Shaping a minibinder against diphthamide biosynthesis protein 3

This site on eukaryotic diphthamide biosynthesis protein 3 poses a problem of mixed chemistry. A binder has to cover tyrosine rings and aliphatic side chains, accommodate a negative charge beside them, and meet loops rich in cysteine and serine, whose polar groups need partners once water is displaced.

Target sequence: MGAYYDEIEIEDMVWDAEKRVYHYPCPCGDRFEISRQQLANYEDIATCPSCSLIIRVIYDPVSRHFVR

Starting binder, a helical protein of 81 residues: SPEPEALIRANAERLSDLDLDDTIRKLERIIRRMRAAPDAGSPRARRRLRAVQIALGIDEEVLEEMLRRTGLTRADLAAQR

Structure prediction before any mutation:
């Protein structure tokens, strides 16, 4: 709760086909990232490549329909 | 799932070769964007600012230098009602 910059529904993230990650804007100017492999491994934290901020990603781990 | 504070620490260590100047520029950019957001001053914005302080490991020295360079005041970092 207090350590996350935000908690975001997976539906609000944008798929980046080139990097193969879901994106969400970071206030540092870069983007939070989480891969489909991470989601398939029950991970729910997206990290920013350029800073140490994190967000929690809310999704249904049972459905996993977001993994192609 | 891993503890969020442990992951923040691991990410901070991954980025630890950034010098003080880079840290201050990044913090300034973040603060300016958060202040420009439509929800600035909201309870959500205050929680976000606290998460920034935690994730970036801002101590008094970094804070004082940022305030000096940017012209921001401590009041600018406080949540507004």
């Amino acid at each position: 709760m207090g350590a996350y910059y935000d908690e975001i529904e997976i539906e609000d993230m944008v798929w980046d086909a080139e990097k193969r990650v879901y994106h969400y804007p970071c206030p540092c100017g870069d983007r939070f990232e989480i891969s489909r492999q991470q989601l398939a491994n029950y991970e729910d934290i997206a990290t920013c490549p350029s800073c140490s901020l994190i967000i929690r990603v809310i999704y249904d781990p049972v459905s996993r329909h977001f993994v192609r | 799932s891993p503890e969020p504070e442990a992951l923040i620490r691991a990410n901070a260590e991954r980025l630890s070769d950034l010098d003080l100047d880079d840290t201050i520029r990044k913090l300034e950019r973040i603060i300016r964007r958060m202040r420009a957001a439509p929800d600035a001053g909201s309870p959500r914005a205050r929680r976000r600012l606290r998460a920034v302080q935690i994730a970036l490991g801002i101590d008094e020295e970094v804070l004082e230098e940022m305030l000096r360079r940017t012209g921001l005041t401590r009041a600018d970092l406080a949540a507004q009602r």

At the start, the binder's first helix sets P4, L7 and I8 against target Y4, I45 and I54, respectively. Its second helix meets the target loops around C28 and S50. Its third rests V52 on target Y5 and L53 and pairs R44 and R48 with target D6.

Every structure and outcome here is computed, and none is measured. Each design is made from, and compared with, the best one so far, called the reference.

1. The substitution L72→R changes a binder loop leucine that has no lasting contact with the target. Of the two, the reference and the variant, neither is predicted to be the better binder. The arginine finds no partner either, although binder N11 gains a hydrogen bond to the backbone of target C51. In this background the change seems to matter little, and the starting design remains the reference.

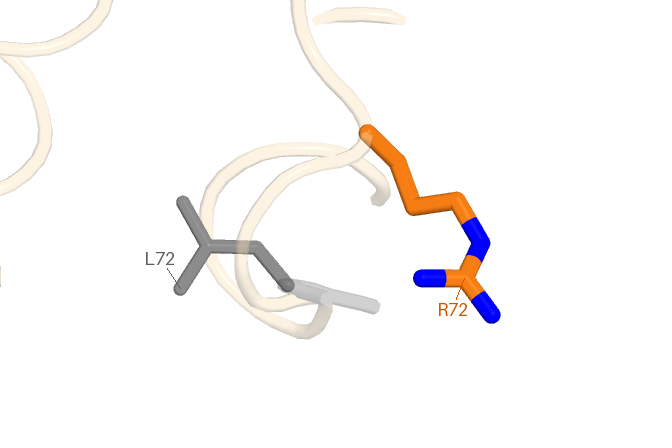
L72→R, with the old binder laid onto the new pose, the old side chain gray and the new one orange; target residues, blue in close-ups, are too distant to appear here. In every panel, a dashed line is a polar contact in that particular model; the text goes by what most predictions agree on, which may be fewer bonds.

2. N11→L replaces a first-helix asparagine lying against target S52, and V52→I enlarges the third-helix valine on target Y5 and L53. The predicted verdict is a large loss, and the pair is dropped. The binder can no longer be placed reliably, so there are no new contacts to read. Losing a polar amide beside a serine could hurt, as could crowding at position 52.

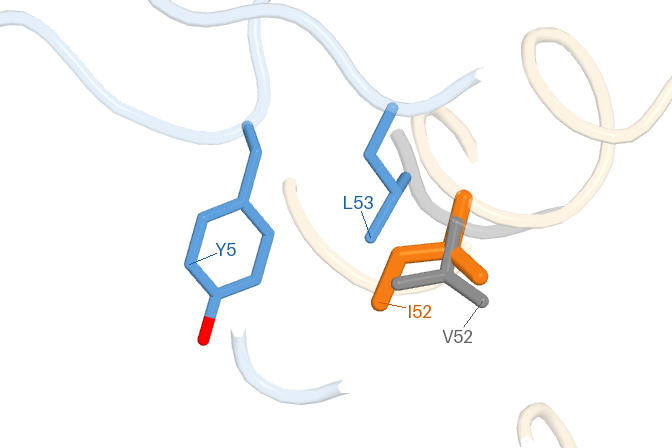
Binder V52→I with target Y5 and L53.

3. P4→N changes the first-helix proline touching target Y4. With it comes K26→R, at a second-helix lysine that hydrogen-bonds to the backbone of target S50 and leans on target C51. According to the structural model, the pair decreases binding, so the reference stands. The pose is uncertain. A polar amide may be a poor substitute for proline's ring against a tyrosine, but the two effects cannot be separated.

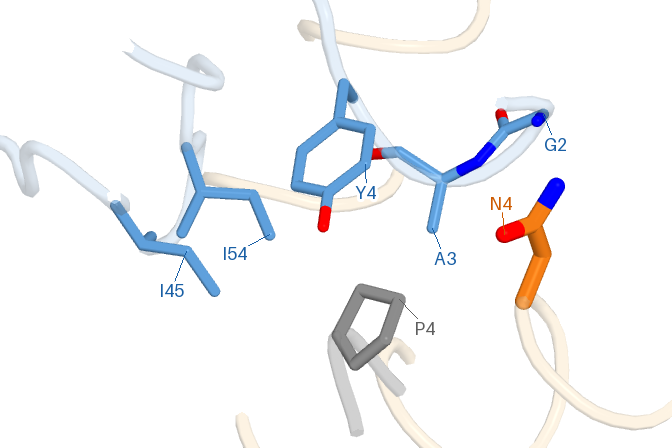
Binder P4→N, laid onto the earlier pose, with target G2, A3, Y4, I45 and I54.

4. P4→L is combined with K26→R, again altering the binder's contacts with target Y4 and with target S50 and C51. Once both are in the sequence, affinity is expected to be lower, and neither is kept. No dependable pose emerges. If position 4 is responsible, hydrophobicity alone is not enough there, although the shared arginine is also a suspect at this stage.

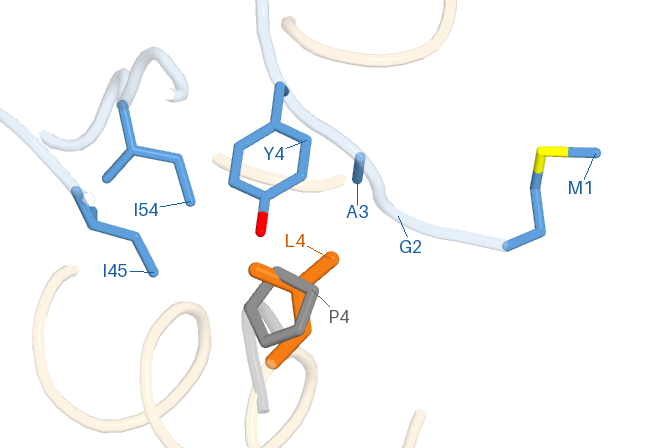
Binder P4→L with target M1 through Y4, I45 and I54.

5. A12→R replaces a first-helix alanine that grazes target S52. A51→G removes a methyl group from the third helix, where it brushes target G2 through Y5 and L53. Here the variant is the better predicted binder of the two, and it becomes the reference. R12 has no stable partner, and G51 touches the target only lightly. Binder R48 now lies against target D6 and binder I54 against target A3, while binder R14 loses its hydrogen bond to the backbone of target P49. Glycine may let the helix settle closer to the target's N-terminal segment, though its contribution is not isolated.

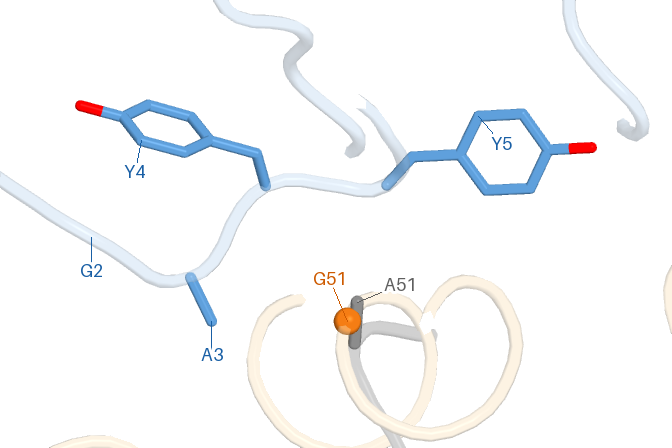
Binder A51→G with target G2, A3, Y4 and Y5.

6. T23→V and K26→R both lie in the binder's second helix. The threonine makes no persistent contact, while the lysine engages target S50 and C51. The computed verdict is a gain, and both are carried forward. R26 keeps the hydrogen bond to the target S50 backbone but gives up the C51 contact, and V23 has no regular partner. Binder P4 now reaches target I45, and binder R14 rests on target P49 and regains its bond there. A subtle reseating may explain the gain. Arginine is evidently acceptable at 26 here, which shifts suspicion for designs 3 and 4 toward the loss of proline.

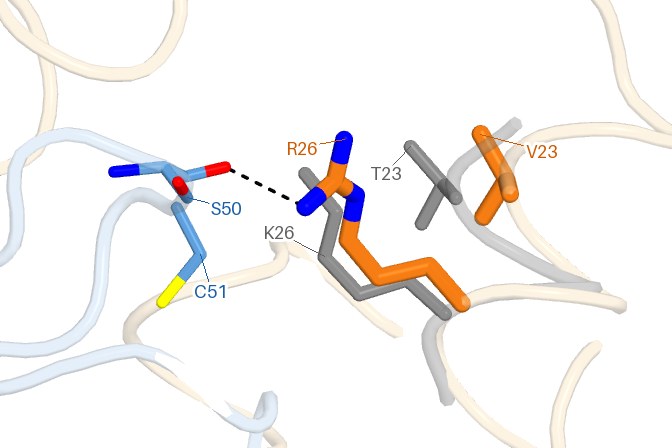
Binder K26→R and T23→V with target S50 and C51.

7. P4→E puts a carboxylate where proline touches target Y4 and I45, and L27→F enlarges a second-helix leucine that does not consistently meet the target. In the model, binding decreases sharply, and the reference is retained. The complex has no trustworthy arrangement. A charge beside nonpolar groups could be costly, but the phenylalanine might also disturb the binder's own packing.

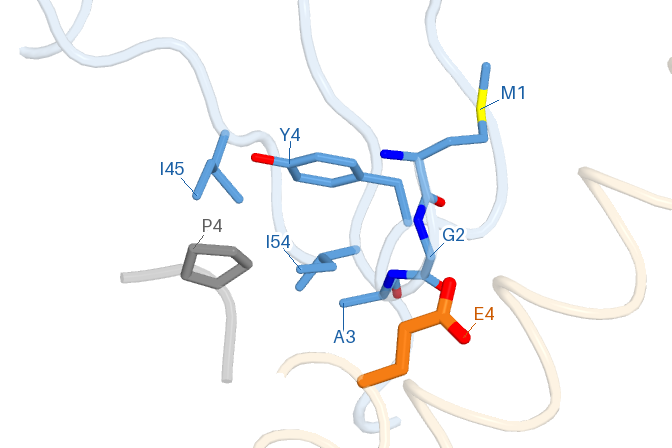
Binder P4→E, laid onto the earlier pose, with target M1 through Y4, I45 and I54.

8. P4→E is now made alone, at the same contact with target Y4 and I45. With glutamate in place, predicted affinity is far lower, and the design is discarded. The pose is again unresolved. This substitution is thus enough for a large loss without L27→F. Glutamate probably pays to shed water at a hydrophobic patch, and it lacks the ring that stiffens the start of the helix.

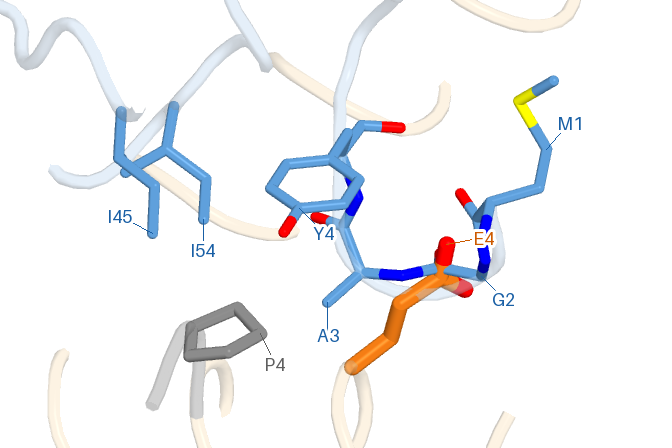
Binder P4→E alone, overlaid on the earlier pose, with target residues including Y4, I45 and I54.

9. R50→A shortens a third-helix arginine that has no steady partner on the target. Between the reference and this variant, the prediction favors the reference, which stays. A50 is likewise unengaged. Binder R33 gains a hydrogen bond to the backbone of target C28, while binder R14 loses its packing against target P49. These indirect changes do not clearly explain the loss.

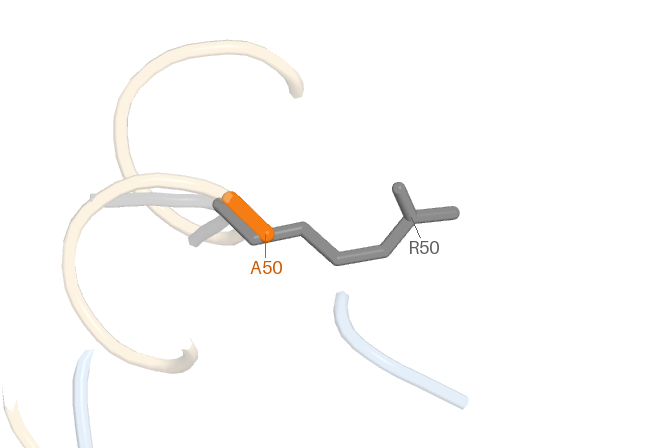
Binder R50→A, with no target residue near enough to draw.

10. G51→A restores the binder methyl group beside target G2 through Y5, which the glycine only skims, and V52→L reshapes the neighboring contact with target Y5 and L53. The modelled verdict is a large loss, so both are set aside. A51 presses on target A3 and Y5, whereas L52 leaves Y5 and merely brushes L53. A few contacts appear along the second helix, but binder A55 loses its backbone hydrogen bond to target S52, and binder P4 and R48 lose packing against target I45 and D6. Added bulk at either position may prop the third helix away.

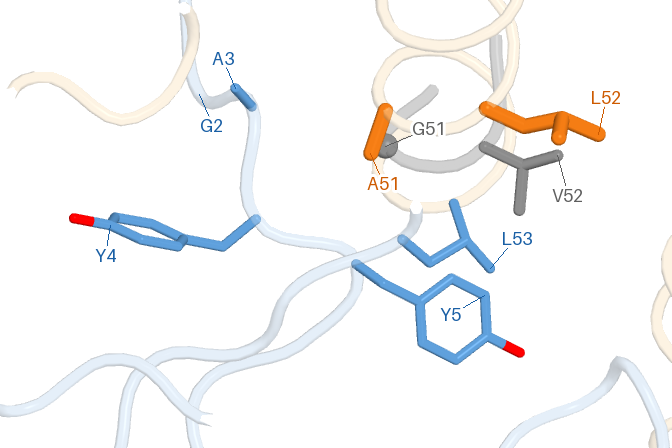
Binder G51→A and V52→L with target G2, A3, Y4, Y5 and L53.

11. P4→E and L27→F are joined by T70→S in the third helix. Of the three original residues, only the proline holds a contact, with target Y4 and I45. According to the model, the combination greatly decreases binding, and it is not adopted. No reliable pose is found. The glutamate could account for this by itself, so little can be learned about the serine.

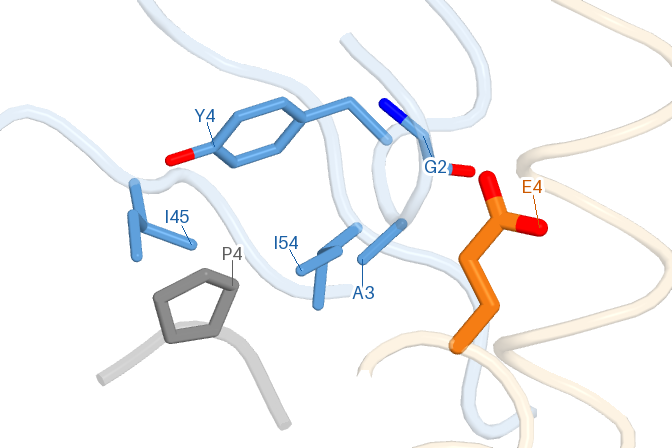
Binder P4→E, placed on the earlier pose, with target G2, A3, Y4, I45 and I54.

12. P4→E comes with A45→G and V52→I. The proline meets target Y4 and I45, the valine meets target Y5 and L53, and the third-helix alanine has no regular partner. Once all three are changed, expected affinity is much lower, and the reference holds. The binder's placement is uncertain. Glutamate is again a sufficient explanation, and it masks whatever the other two do.

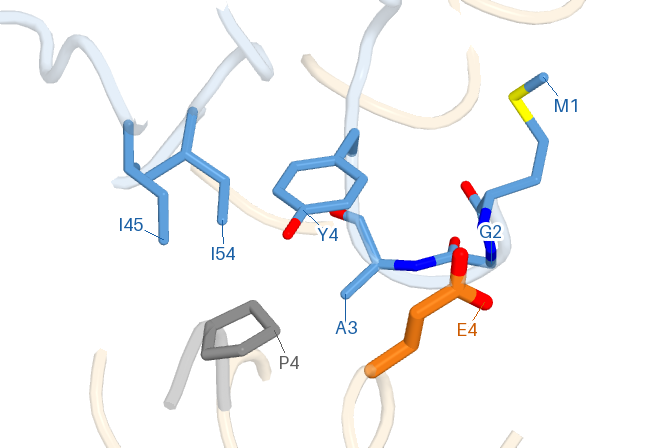
Binder P4→E, superposed on the earlier pose, with target M1 through Y4, I45 and I54.

13. L72→R is made in the present reference, where the loop leucine still lacks a stable target contact. Of the two, the variant is predicted to be the far better binder, and it becomes the reference. R72 itself remains unengaged, but the pose shifts. Binder V23 now meets target C51, binder L27 meets target L53, and binder D59 hydrogen-bonds to target S52. The first helix gives up contacts with target I45 and S52 and a hydrogen bond to target P49. Closer nonpolar packing by the second helix may underlie the gain, though the contacts do not reveal how R72 causes it. Comparison with design 1 shows that a substitution's effect can depend on the surrounding sequence.

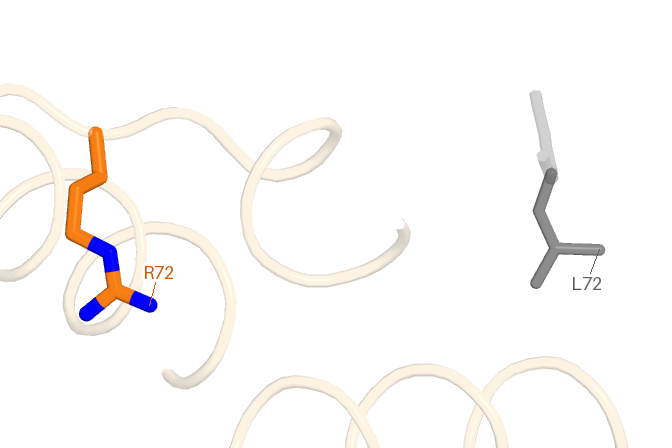
L72→R, with the old binder laid onto the new pose and no target residue close enough to show.

14. V52→I alone adds one carbon to the binder side chain resting on target Y5 and L53. The predicted verdict is a large loss, and valine stays. Isoleucine touches the same two residues, but the pose moves. Together with designs 2, 10 and 12, this suggests a space that fits valine closely, where a larger side chain displaces the binder.

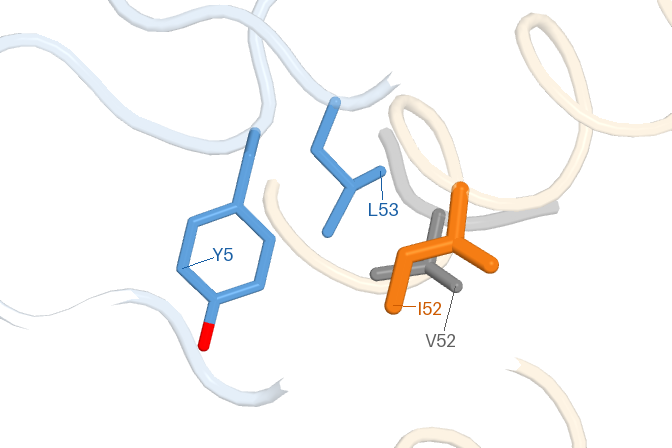
Binder V52→I alone, with target Y5 and L53.

15. R12→A restores the original first-helix residue, while R50→A and G57→A alter the third helix. None of the outgoing residues holds a lasting target contact. According to the structural model, the trio increases binding, and all three enter the reference. The alanines make no stable contacts either, so the interface offers no direct explanation. Alanine in place of glycine may steady the helix, but that is not tested alone. R50→A, unfavorable in design 9, is either outweighed or behaves differently here.

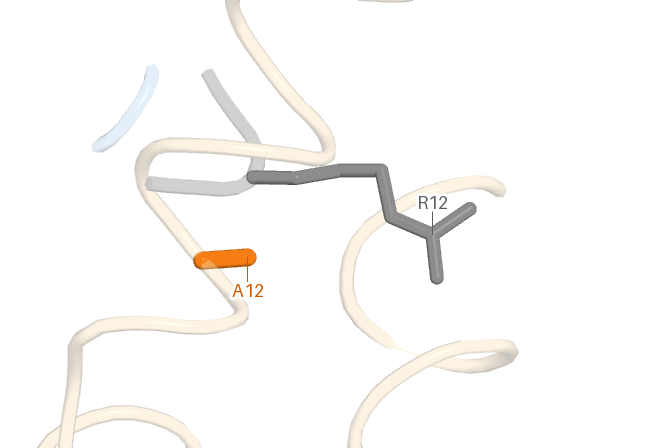
R12→A, with the old binder laid onto the new pose and no target residue within drawing distance.

16. R26→L replaces the second-helix arginine that hydrogen-bonds to the backbone of target S50. With leucine in the sequence, predicted affinity is about unchanged, and the reference keeps arginine. L26 lies against target C28 instead, so a nonpolar contact may roughly repay the lost hydrogen bond.

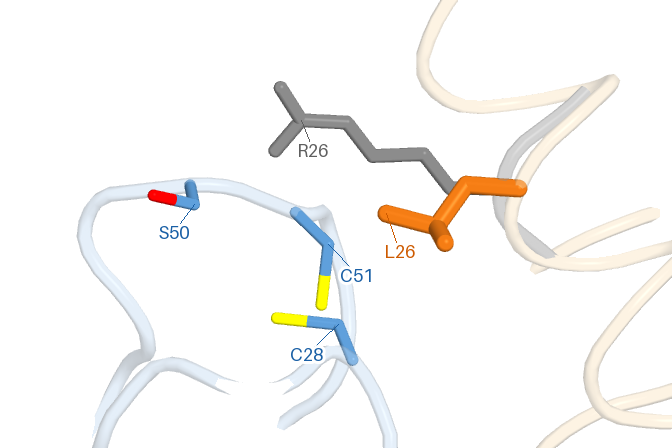
Binder R26→L with target C28, S50 and C51.

The best design overall is design 15, which differs from the start by T23→V, K26→R, R50→A, A51→G, G57→A and L72→R. It is predicted to bind far better than the starting design, and its interface is modelled with confidence.

Final sequence: SPEPEALIRANAERLSDLDLDDVIRRLERIIRRMRAAPDAGSPRARRRLAGVQIALAIDEEVLEEMLRRTGRTRADLAAQR

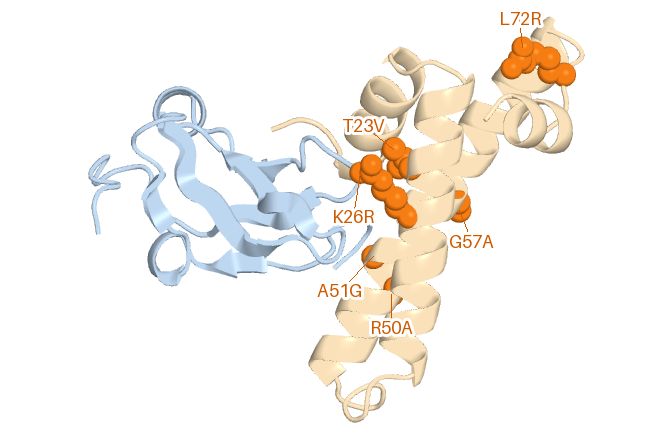
The whole final complex, with the target pale blue, the binder pale orange and the side chains that differ from the start as orange spheres.

For this target, the predictions favor closely fitted nonpolar contacts bordered by polar ones. The clearest preferences are proline at binder position 4, against target A3 and Y4, and valine at 52, against target Y5 and L53. Glycine at 51 accompanies the better designs, though it is never tested alone. Binder L7 and I8 cover target I45 and I54, while binder V23, L27 and I30 cover the cysteine-bearing loops. Around them, binder R44 and R48 form salt bridges with target D6, binder R33 bonds to the backbone of target P27, and binder D59 to target S52. Position 26 accepts either a hydrogen-bonding arginine or a nonpolar leucine. Away from the interface, arginine at 72 is favored in the improved background, as are alanines at 12, 50 and 57 taken together. The predictions argue against replacing P4, especially with glutamate, and against enlarging V52, even by a single carbon.